Engineer: The binder covers a patch of beta strands and a neighbouring loop on a DUF4279 domain-containing protein from Bacillota. The target sequence is: MSISKIRIDFWLTGDLFEADEVSEILQIEPTKFKRKEEYPLPQTALTSWKLSTKKEECKAVCWQFEKLINLLKGKEGLIIELCEQYELTASFTVVVEMEAGNGPELVLTKDIILFIAAINAEVGFDLYID

The starting nanobody, numbered sequentially rather than by an antibody scheme, is: QVQLVESGGGLVQAGGSLRLSCAASGRTDGIVAMGWFRQAPGKEREFVAVVFWPDDSTDYAHSVKGRFTISRDNAKNTVYLQMNSLKPEDTAVYYCAVARRGPAGPQDYYWGQGTQVTVSS

Predicted complex (target, then binder):
Amino acid sequence: MSISKIRIDFWLTGDLFEADEVSEILQIEPTKFKRKEEYPLPQTALTSWKLSTKKEECKAVCWQFEKLINLLKGKEGLIIELCEQYELTASFTVVVEMEAGNGPELVLTKDIILFIAAINAEVGFDLYID
Amino acid sequence: QVQLVESGGGLVQAGGSLRLSCAASGRTDGIVAMGWFRQAPGKEREFVAVVFWPDDSTDYAHSVKGRFTISRDNAKNTVYLQMNSLKPEDTAVYYCAVARRGPAGPQDYYWGQGTQVTVSS
Repeated sequence: MSISKIRIDFWLTGDLFEADEVSEILQIEPTKFKRKEEYPLPQTALTSWKLSTKKEECKAVCWQFEKLINLLKGKEGLIIELCEQYELTASFTVVVEMEAGNGPELVLTKDIILFIAAINAEVGFDLYID
Repeated sequence: QVQLVESGGGLVQAGGSLRLSCAASGRTDGIVAMGWFRQAPGKEREFVAVVFWPDDSTDYAHSVKGRFTISRDNAKNTVYLQMNSLKPEDTAVYYCAVARRGPAGPQDYYWGQGTQVTVSS
């Protein structure tokens, strides 16, 4: 019986924007940046700026979320401004690897919910269940 | 996360036909499109055809339109490329690609290993 592994990705996605500008404004280097033209099917793709936690054994989603929020705290206004200026979407993907019936706590605390709402972001859960 | 296995390549005379297959396995929920690309020696990989989920709408490169048909098996995550009226210019390694969208994130893309198609004059 194994402990769940959790990674959380924060995304800024859109059609046209420059990684250097986003990174300079936020004072954060992304984990990965990819232009839509690098994808096999550019017409279905978006340019993406990604900030991720390391995938780790973890009993609760909120511990991984707090790592990302600590990096983003204080930058909510800048994120909103970037999204408005470049028509970007902000989102989080919670990636969980788990055994059936033995998953982590999937609790988003009030502080996490308020942060997500402050940057007008969505959260999705990508569950890999054995 | 998604594994792709191509088959059906080979040697054929100009004017002939071949049918390529590509089967997706692994994490196949969230597939939004599958398609074919090709790469001739010394050239960049180029788009050939794509089919989109769930409505099976399709798109083709101008150079193959009317000669090639992409389709999928509704019961499986498998796509086919029927290639008719083949020309020597169609000689290339053909790669299957899949686009998968996870929850609240951008699409990811996965490539197969490729299958050789050779059209002799």

Analyst: The target's strands present Trp11, Thr93, Asp126 and Tyr128, and its loop runs through Tyr39, Pro40, Leu41 and Thr44. All structures and binding effects here are model predictions, and experiments might show otherwise. Each round is compared with the parent, the best design so far.

Engineer: The first round puts leucine in place of the binder's Val32, in CDR1. What happens?

Analyst: Val32 has no lasting contact with the target. The substitution is expected to hurt, and the variant has no reliable docked position. The contacts don't explain this, though a larger side chain might disturb the binder's own loops.

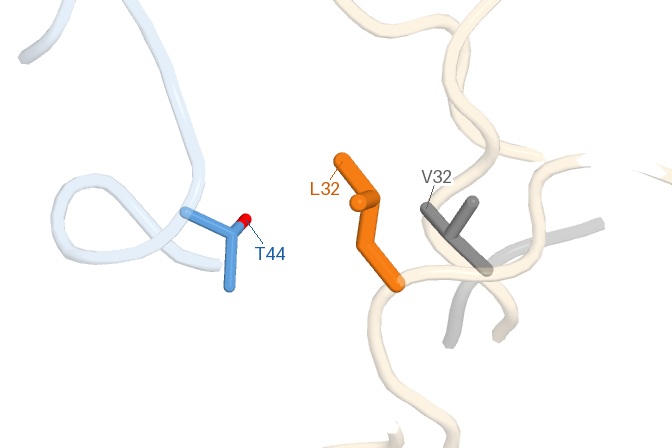
Leucine in place of Val32 near the target's Thr44, with the old side chain gray, the new one orange and target residues blue. Dashes in these pictures mark polar contacts in a single prediction; the text goes by what most predictions agree on, which may be fewer bonds.

Engineer: What about methionine in place of Arg27, also in CDR1?

Analyst: Arg27 forms a salt bridge with the target's Asp126, hydrogen bonds to the Leu127 backbone and rests against Tyr128. Methionine is predicted to weaken binding. No convincing complex emerges, probably because methionine keeps much of the length but neither the charge nor the hydrogen bond donors.

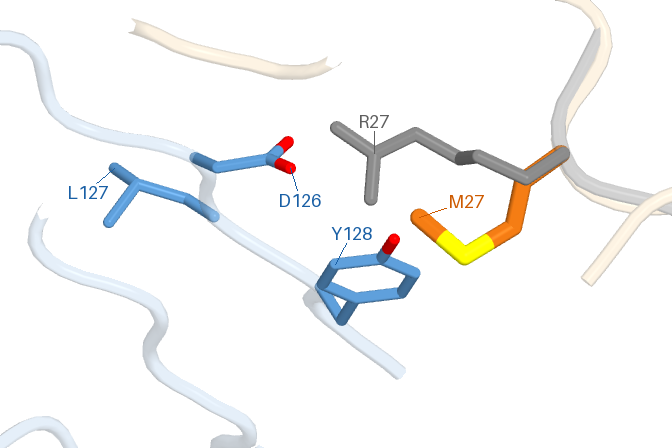
Methionine in place of Arg27, overlaid on the parent's pose, with the target's Asp126, Leu127 and Tyr128.

Engineer: And phenylalanine in place of Asp29?

Analyst: This CDR1 aspartate sits close to the target's Asp126, like charge beside like charge. The change is expected to help, and the variant becomes the parent. Phe29 makes no steady contact, so the benefit plausibly comes from removing repulsion. The binder also shifts: Arg27 trades the target's Asp126 and Leu127 for Asp130, while in CDR3, Pro103 meets the target's Trp11 and Ala104 pairs backbones with Leu46.

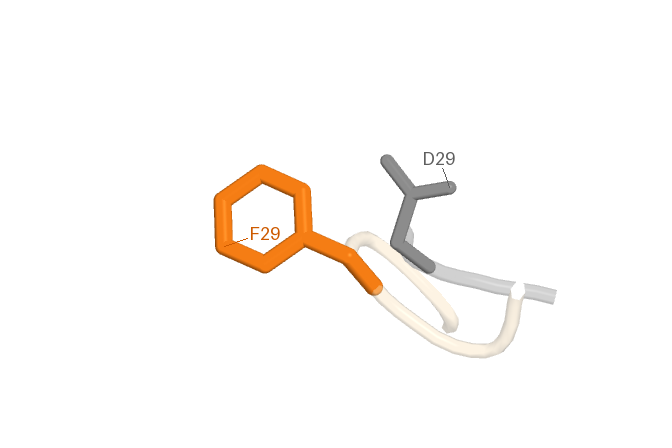
Phenylalanine in place of Asp29, with no target residue close enough to be drawn.

Engineer: How does proline fare in place of Ala104?

Analyst: Ala104 lies against the target's Leu46 and shares that backbone hydrogen bond with it. Proline is predicted to weaken binding greatly. The binder moves, bringing Pro104 against the target's Ser91, Val123 and Gly124, with a backbone hydrogen bond to Thr93. Proline lacks an amide hydrogen and restricts the backbone, either of which could undo the Leu46 pairing.

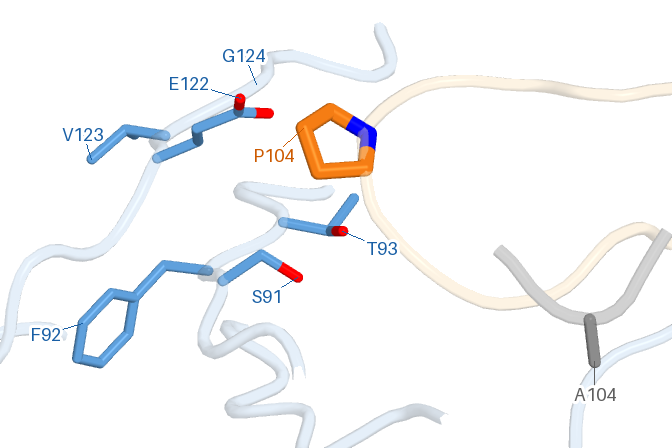
Proline in place of Ala104, with the parent overlaid on the new pose, near the target's Ser91, Thr93, Val123 and Gly124.

Engineer: Next door, what does tyrosine do in place of Gly105?

Analyst: The glycine only grazes the target's Thr44. Tyrosine is expected to hurt. It merely brushes Thr93 in a shifted pose, where the binder's Arg100 loses its salt bridge to the target's Asp126, although Arg27 regains one. This stretch of CDR3 may need glycine's small size or flexibility.

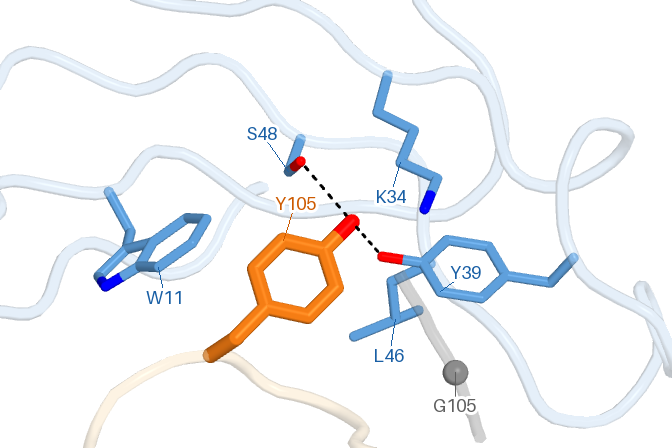
Tyrosine in place of Gly105, with the parent overlaid on the new pose, near the target's Trp11, Tyr39 and Leu46.

Engineer: Suppose serine goes in place of Phe52 and methionine in place of Gln107.

Analyst: Phe52, in CDR2, presses on the target's Thr44, and Gln107, in CDR3, lightly touches Trp11 and Tyr39. Together the substitutions are expected to hurt badly, leaving no dependable pose. Losing the ring over Thr44 is a plausible cause, but the two effects can't be separated.

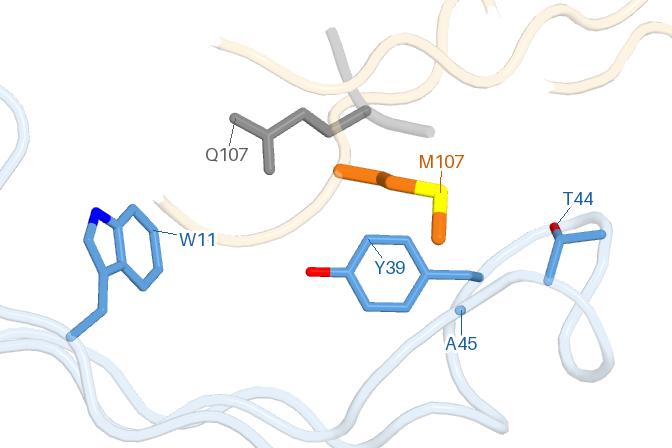
Methionine in place of Gln107, with the target's Trp11, Tyr39, Thr44 and Ala45.

Engineer: What comes of glycine in place of Arg100?

Analyst: This CDR3 arginine makes the parent's salt bridge to the target's Asp126. Much weaker binding is predicted, and the binder finds no settled position. Glycine removes the charge pair and may also loosen the loop.

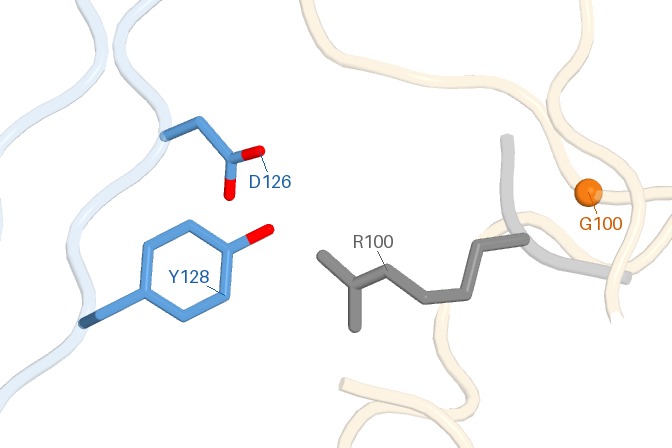
Glycine in place of Arg100, with the target's Asp126 and Tyr128.

Engineer: And proline in place of Arg100, with asparagine in place of Gln107?

Analyst: Arg100 pairs with the target's Asp126, while Gln107 skims Trp11 and Tyr39. This pair is predicted to weaken binding sharply, with no credible docking. The missing salt bridge could be enough, though a stiffer backbone or the shorter asparagine may contribute.

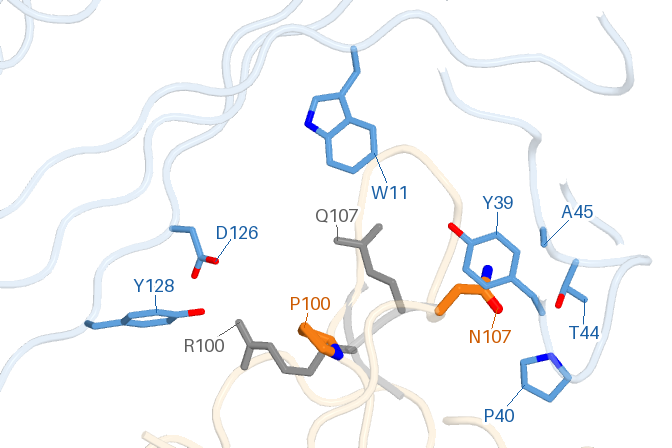
Proline in place of Arg100 and asparagine in place of Gln107, near the target's Trp11, Tyr39, Asp126 and Tyr128.

Engineer: What about tyrosine in place of Arg100, with leucine in place of Pro103?

Analyst: The arginine bridges to the target's Asp126, and the proline sits on Trp11. The combination is expected to hurt severely, and its placement is unresolved. Leucine's share is unknown, but all three replacements for Arg100 remove the positive charge, which suggests that Asp126 needs it.

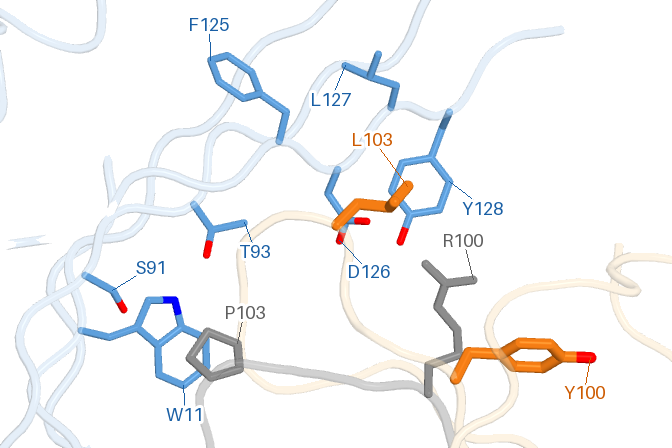
Tyrosine in place of Arg100 and leucine in place of Pro103, overlaid on the parent's pose, near the target's Trp11, Asp126 and Tyr128.

Engineer: How about serine in place of Asp59 and tyrosine in place of Asp108?

Analyst: Asp59, in CDR2, just reaches the target's Gln43, and Asp108, in CDR3, has no persistent partner. The pair is predicted to strengthen binding, and both carry forward into the parent. Ser59 holds no contact, and Tyr108 brushes the target's Trp11. The binder's Arg27 leaves Asp130 and recovers the Leu127 backbone, and Ala104 gains Tyr39. Shedding two negative charges may suit a surface bearing acidic residues, but neither substitution can take the credit alone.

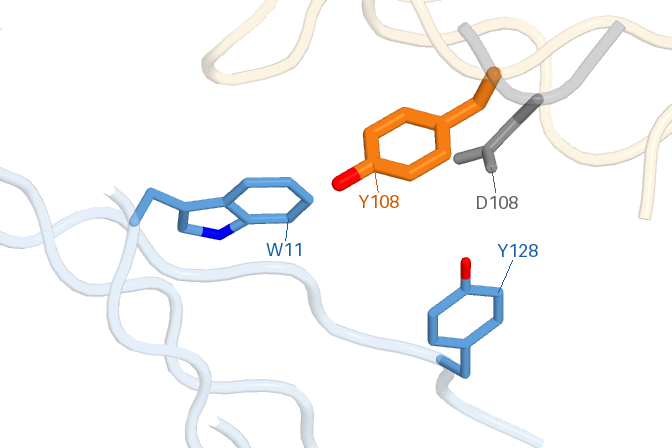
Tyrosine in place of Asp108, with the target's Trp11 and Tyr128.

Engineer: What happens with asparagine in place of Arg27 and lysine in place of Tyr109?

Analyst: Arg27 engages the target's Asp126, Leu127 and Tyr128, while Tyr109, in CDR3, covers Pro40 and Leu41. These changes are expected to hurt a great deal. Asn27 makes no stable contact, Lys109 hardly reaches Tyr128, and the binder's Arg100 loses Asp126. Both the charged and the hydrophobic contacts suffer, so either substitution could be responsible.

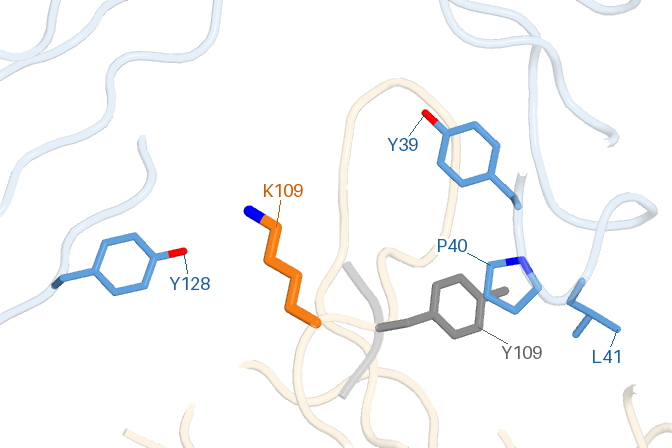
Lysine in place of Tyr109, with the target's Tyr39, Pro40, Leu41 and Tyr128.

Engineer: And proline in place of Tyr109, on its own?

Analyst: Tyr109 lays its ring over the target's Pro40 and Leu41. Proline is predicted to weaken binding substantially, and no trustworthy pose remains. Like lysine, it offers no broad aromatic face for those nonpolar residues, and it may distort the end of CDR3 as well.

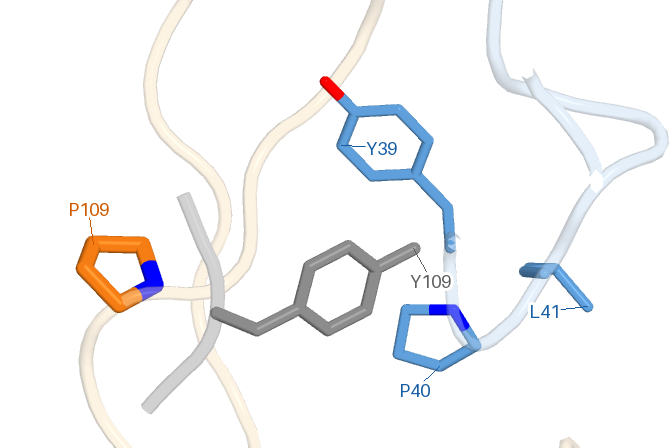
Proline in place of Tyr109, with the target's Tyr39, Pro40 and Leu41.

Engineer: What does proline do in place of Gln107?

Analyst: In the current parent, Gln107 leans on the target's Tyr39. The substitution is expected to hurt. Pro107 only skims Tyr39, Thr44 and Ala45, and as the binder shifts, its Phe47 leaves the target's Leu41 and its Arg100 leaves Asp126. A reshaped CDR3 would explain such distant losses.

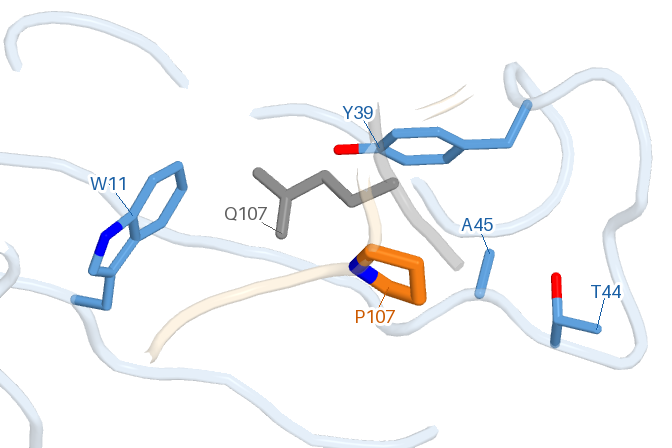
Proline in place of Gln107, with the target's Trp11, Tyr39, Thr44 and Ala45.

Engineer: How does leucine fare in place of Tyr108?

Analyst: Tyr108 has only a glancing contact with the target's Trp11. Leucine is predicted to weaken binding markedly. It keeps no contact itself, the binder's Pro103 slides from Trp11 toward Gly124, Phe125 and Asp126, and Ala104 loses Tyr39. One light touch hardly explains so much, so the ring may also support CDR3's shape.

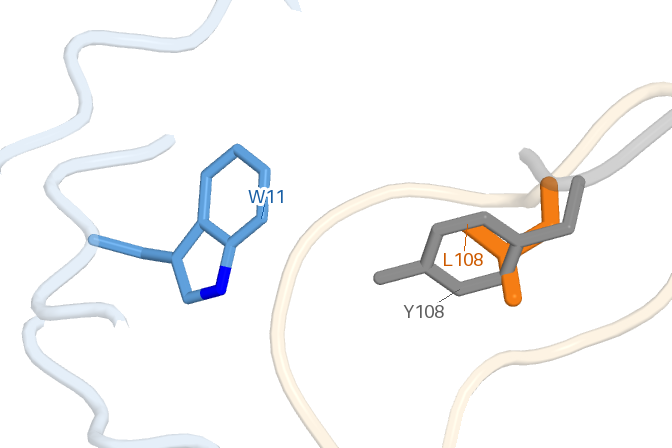
Leucine in place of Tyr108, with the target's Trp11.

Engineer: What about tyrosine in place of Phe52?

Analyst: Phe52 rests on the target's Thr44. Tyrosine is expected to help, and it joins the parent. It keeps that packing and adds a hydrogen bond to Thr44. The binder's Tyr109 also gains one to the Leu41 backbone, although Arg27 loses its bond to Leu127. Threonine has both a methyl and a hydroxyl, so a ring with a polar tip probably suits it well.

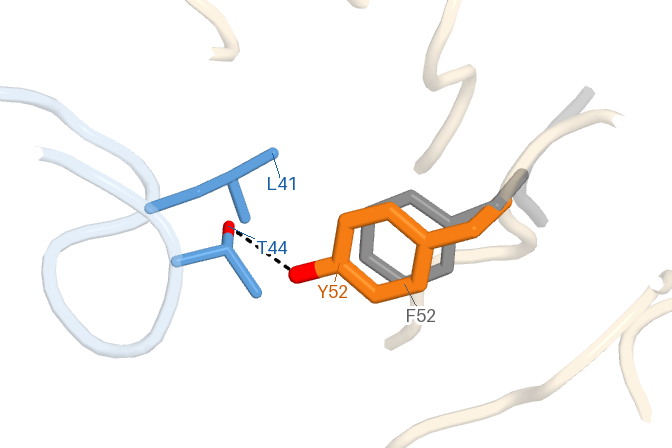
Tyrosine in place of Phe52, with the target's Leu41 and Thr44.

Engineer: And valine in place of Pro106?

Analyst: This CDR3 proline also sits against the target's Thr44. A large weakening of binding is predicted. Val106 lies on Trp11 instead, the binder's Pro103 loses that tryptophan, and Tyr52 switches its hydrogen bond from Thr44 to Gln43 as the pose moves. Proline's rigidity likely holds the loop in register.

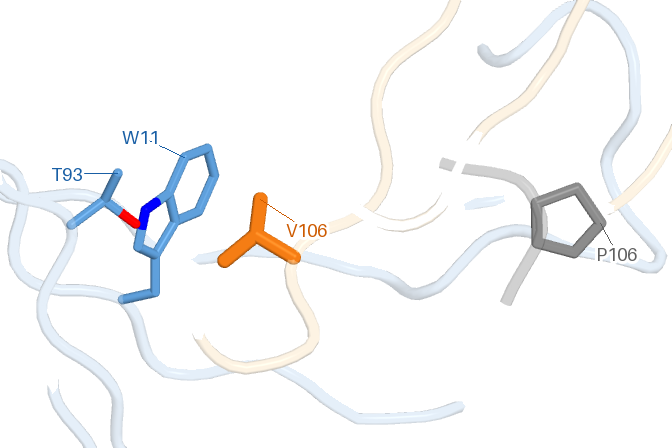
Valine in place of Pro106, with the parent overlaid on the new pose, near the target's Trp11 and Thr93.

Engineer: Which design comes out best overall?

Analyst: The one with phenylalanine in place of Asp29, tyrosine in place of Phe52, serine in place of Asp59 and tyrosine in place of Asp108. It is predicted to bind far more strongly than the start, with a confidently modelled interface. Its sequence is: QVQLVESGGGLVQAGGSLRLSCAASGRTFGIVAMGWFRQAPGKEREFVAVVYWPDDSTSYAHSVKGRFTISRDNAKNTVYLQMNSLKPEDTAVYYCAVARRGPAGPQYYYWGQGTQVTVSS

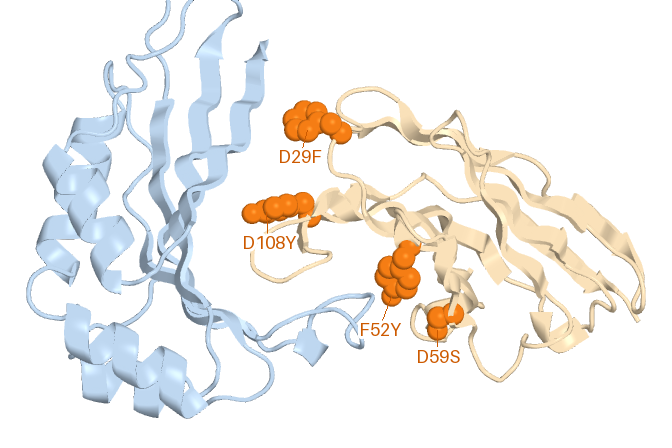
The final complex, with the target pale blue, the binder pale orange and the side chains that differ from the start as orange spheres.

Engineer: So what does this target want from a binder?

Analyst: On the strands, the predictions favor arginines at binder positions 27 and 100, both pairing with the target's Asp126 and hydrogen bonding to Tyr128. On the loop, they favor nonpolar cover for Pro40 and Leu41, supplied by the binder's Tyr109 and Val50 and its framework Phe37, Phe47 and Trp111, plus a tyrosine at 52 for the target's Thr44.

They also favor keeping CDR3's shape, with Pro103 on the target's Trp11, Ala104 paired with Leu46, Gly105 small, Pro106 on Thr44, Gln107 on Tyr39 and tyrosine rather than leucine at 108. They weigh against an acidic side chain near the target's Asp126, extra bulk at binder positions 32 or 105, and new prolines at 104, 107 or 109.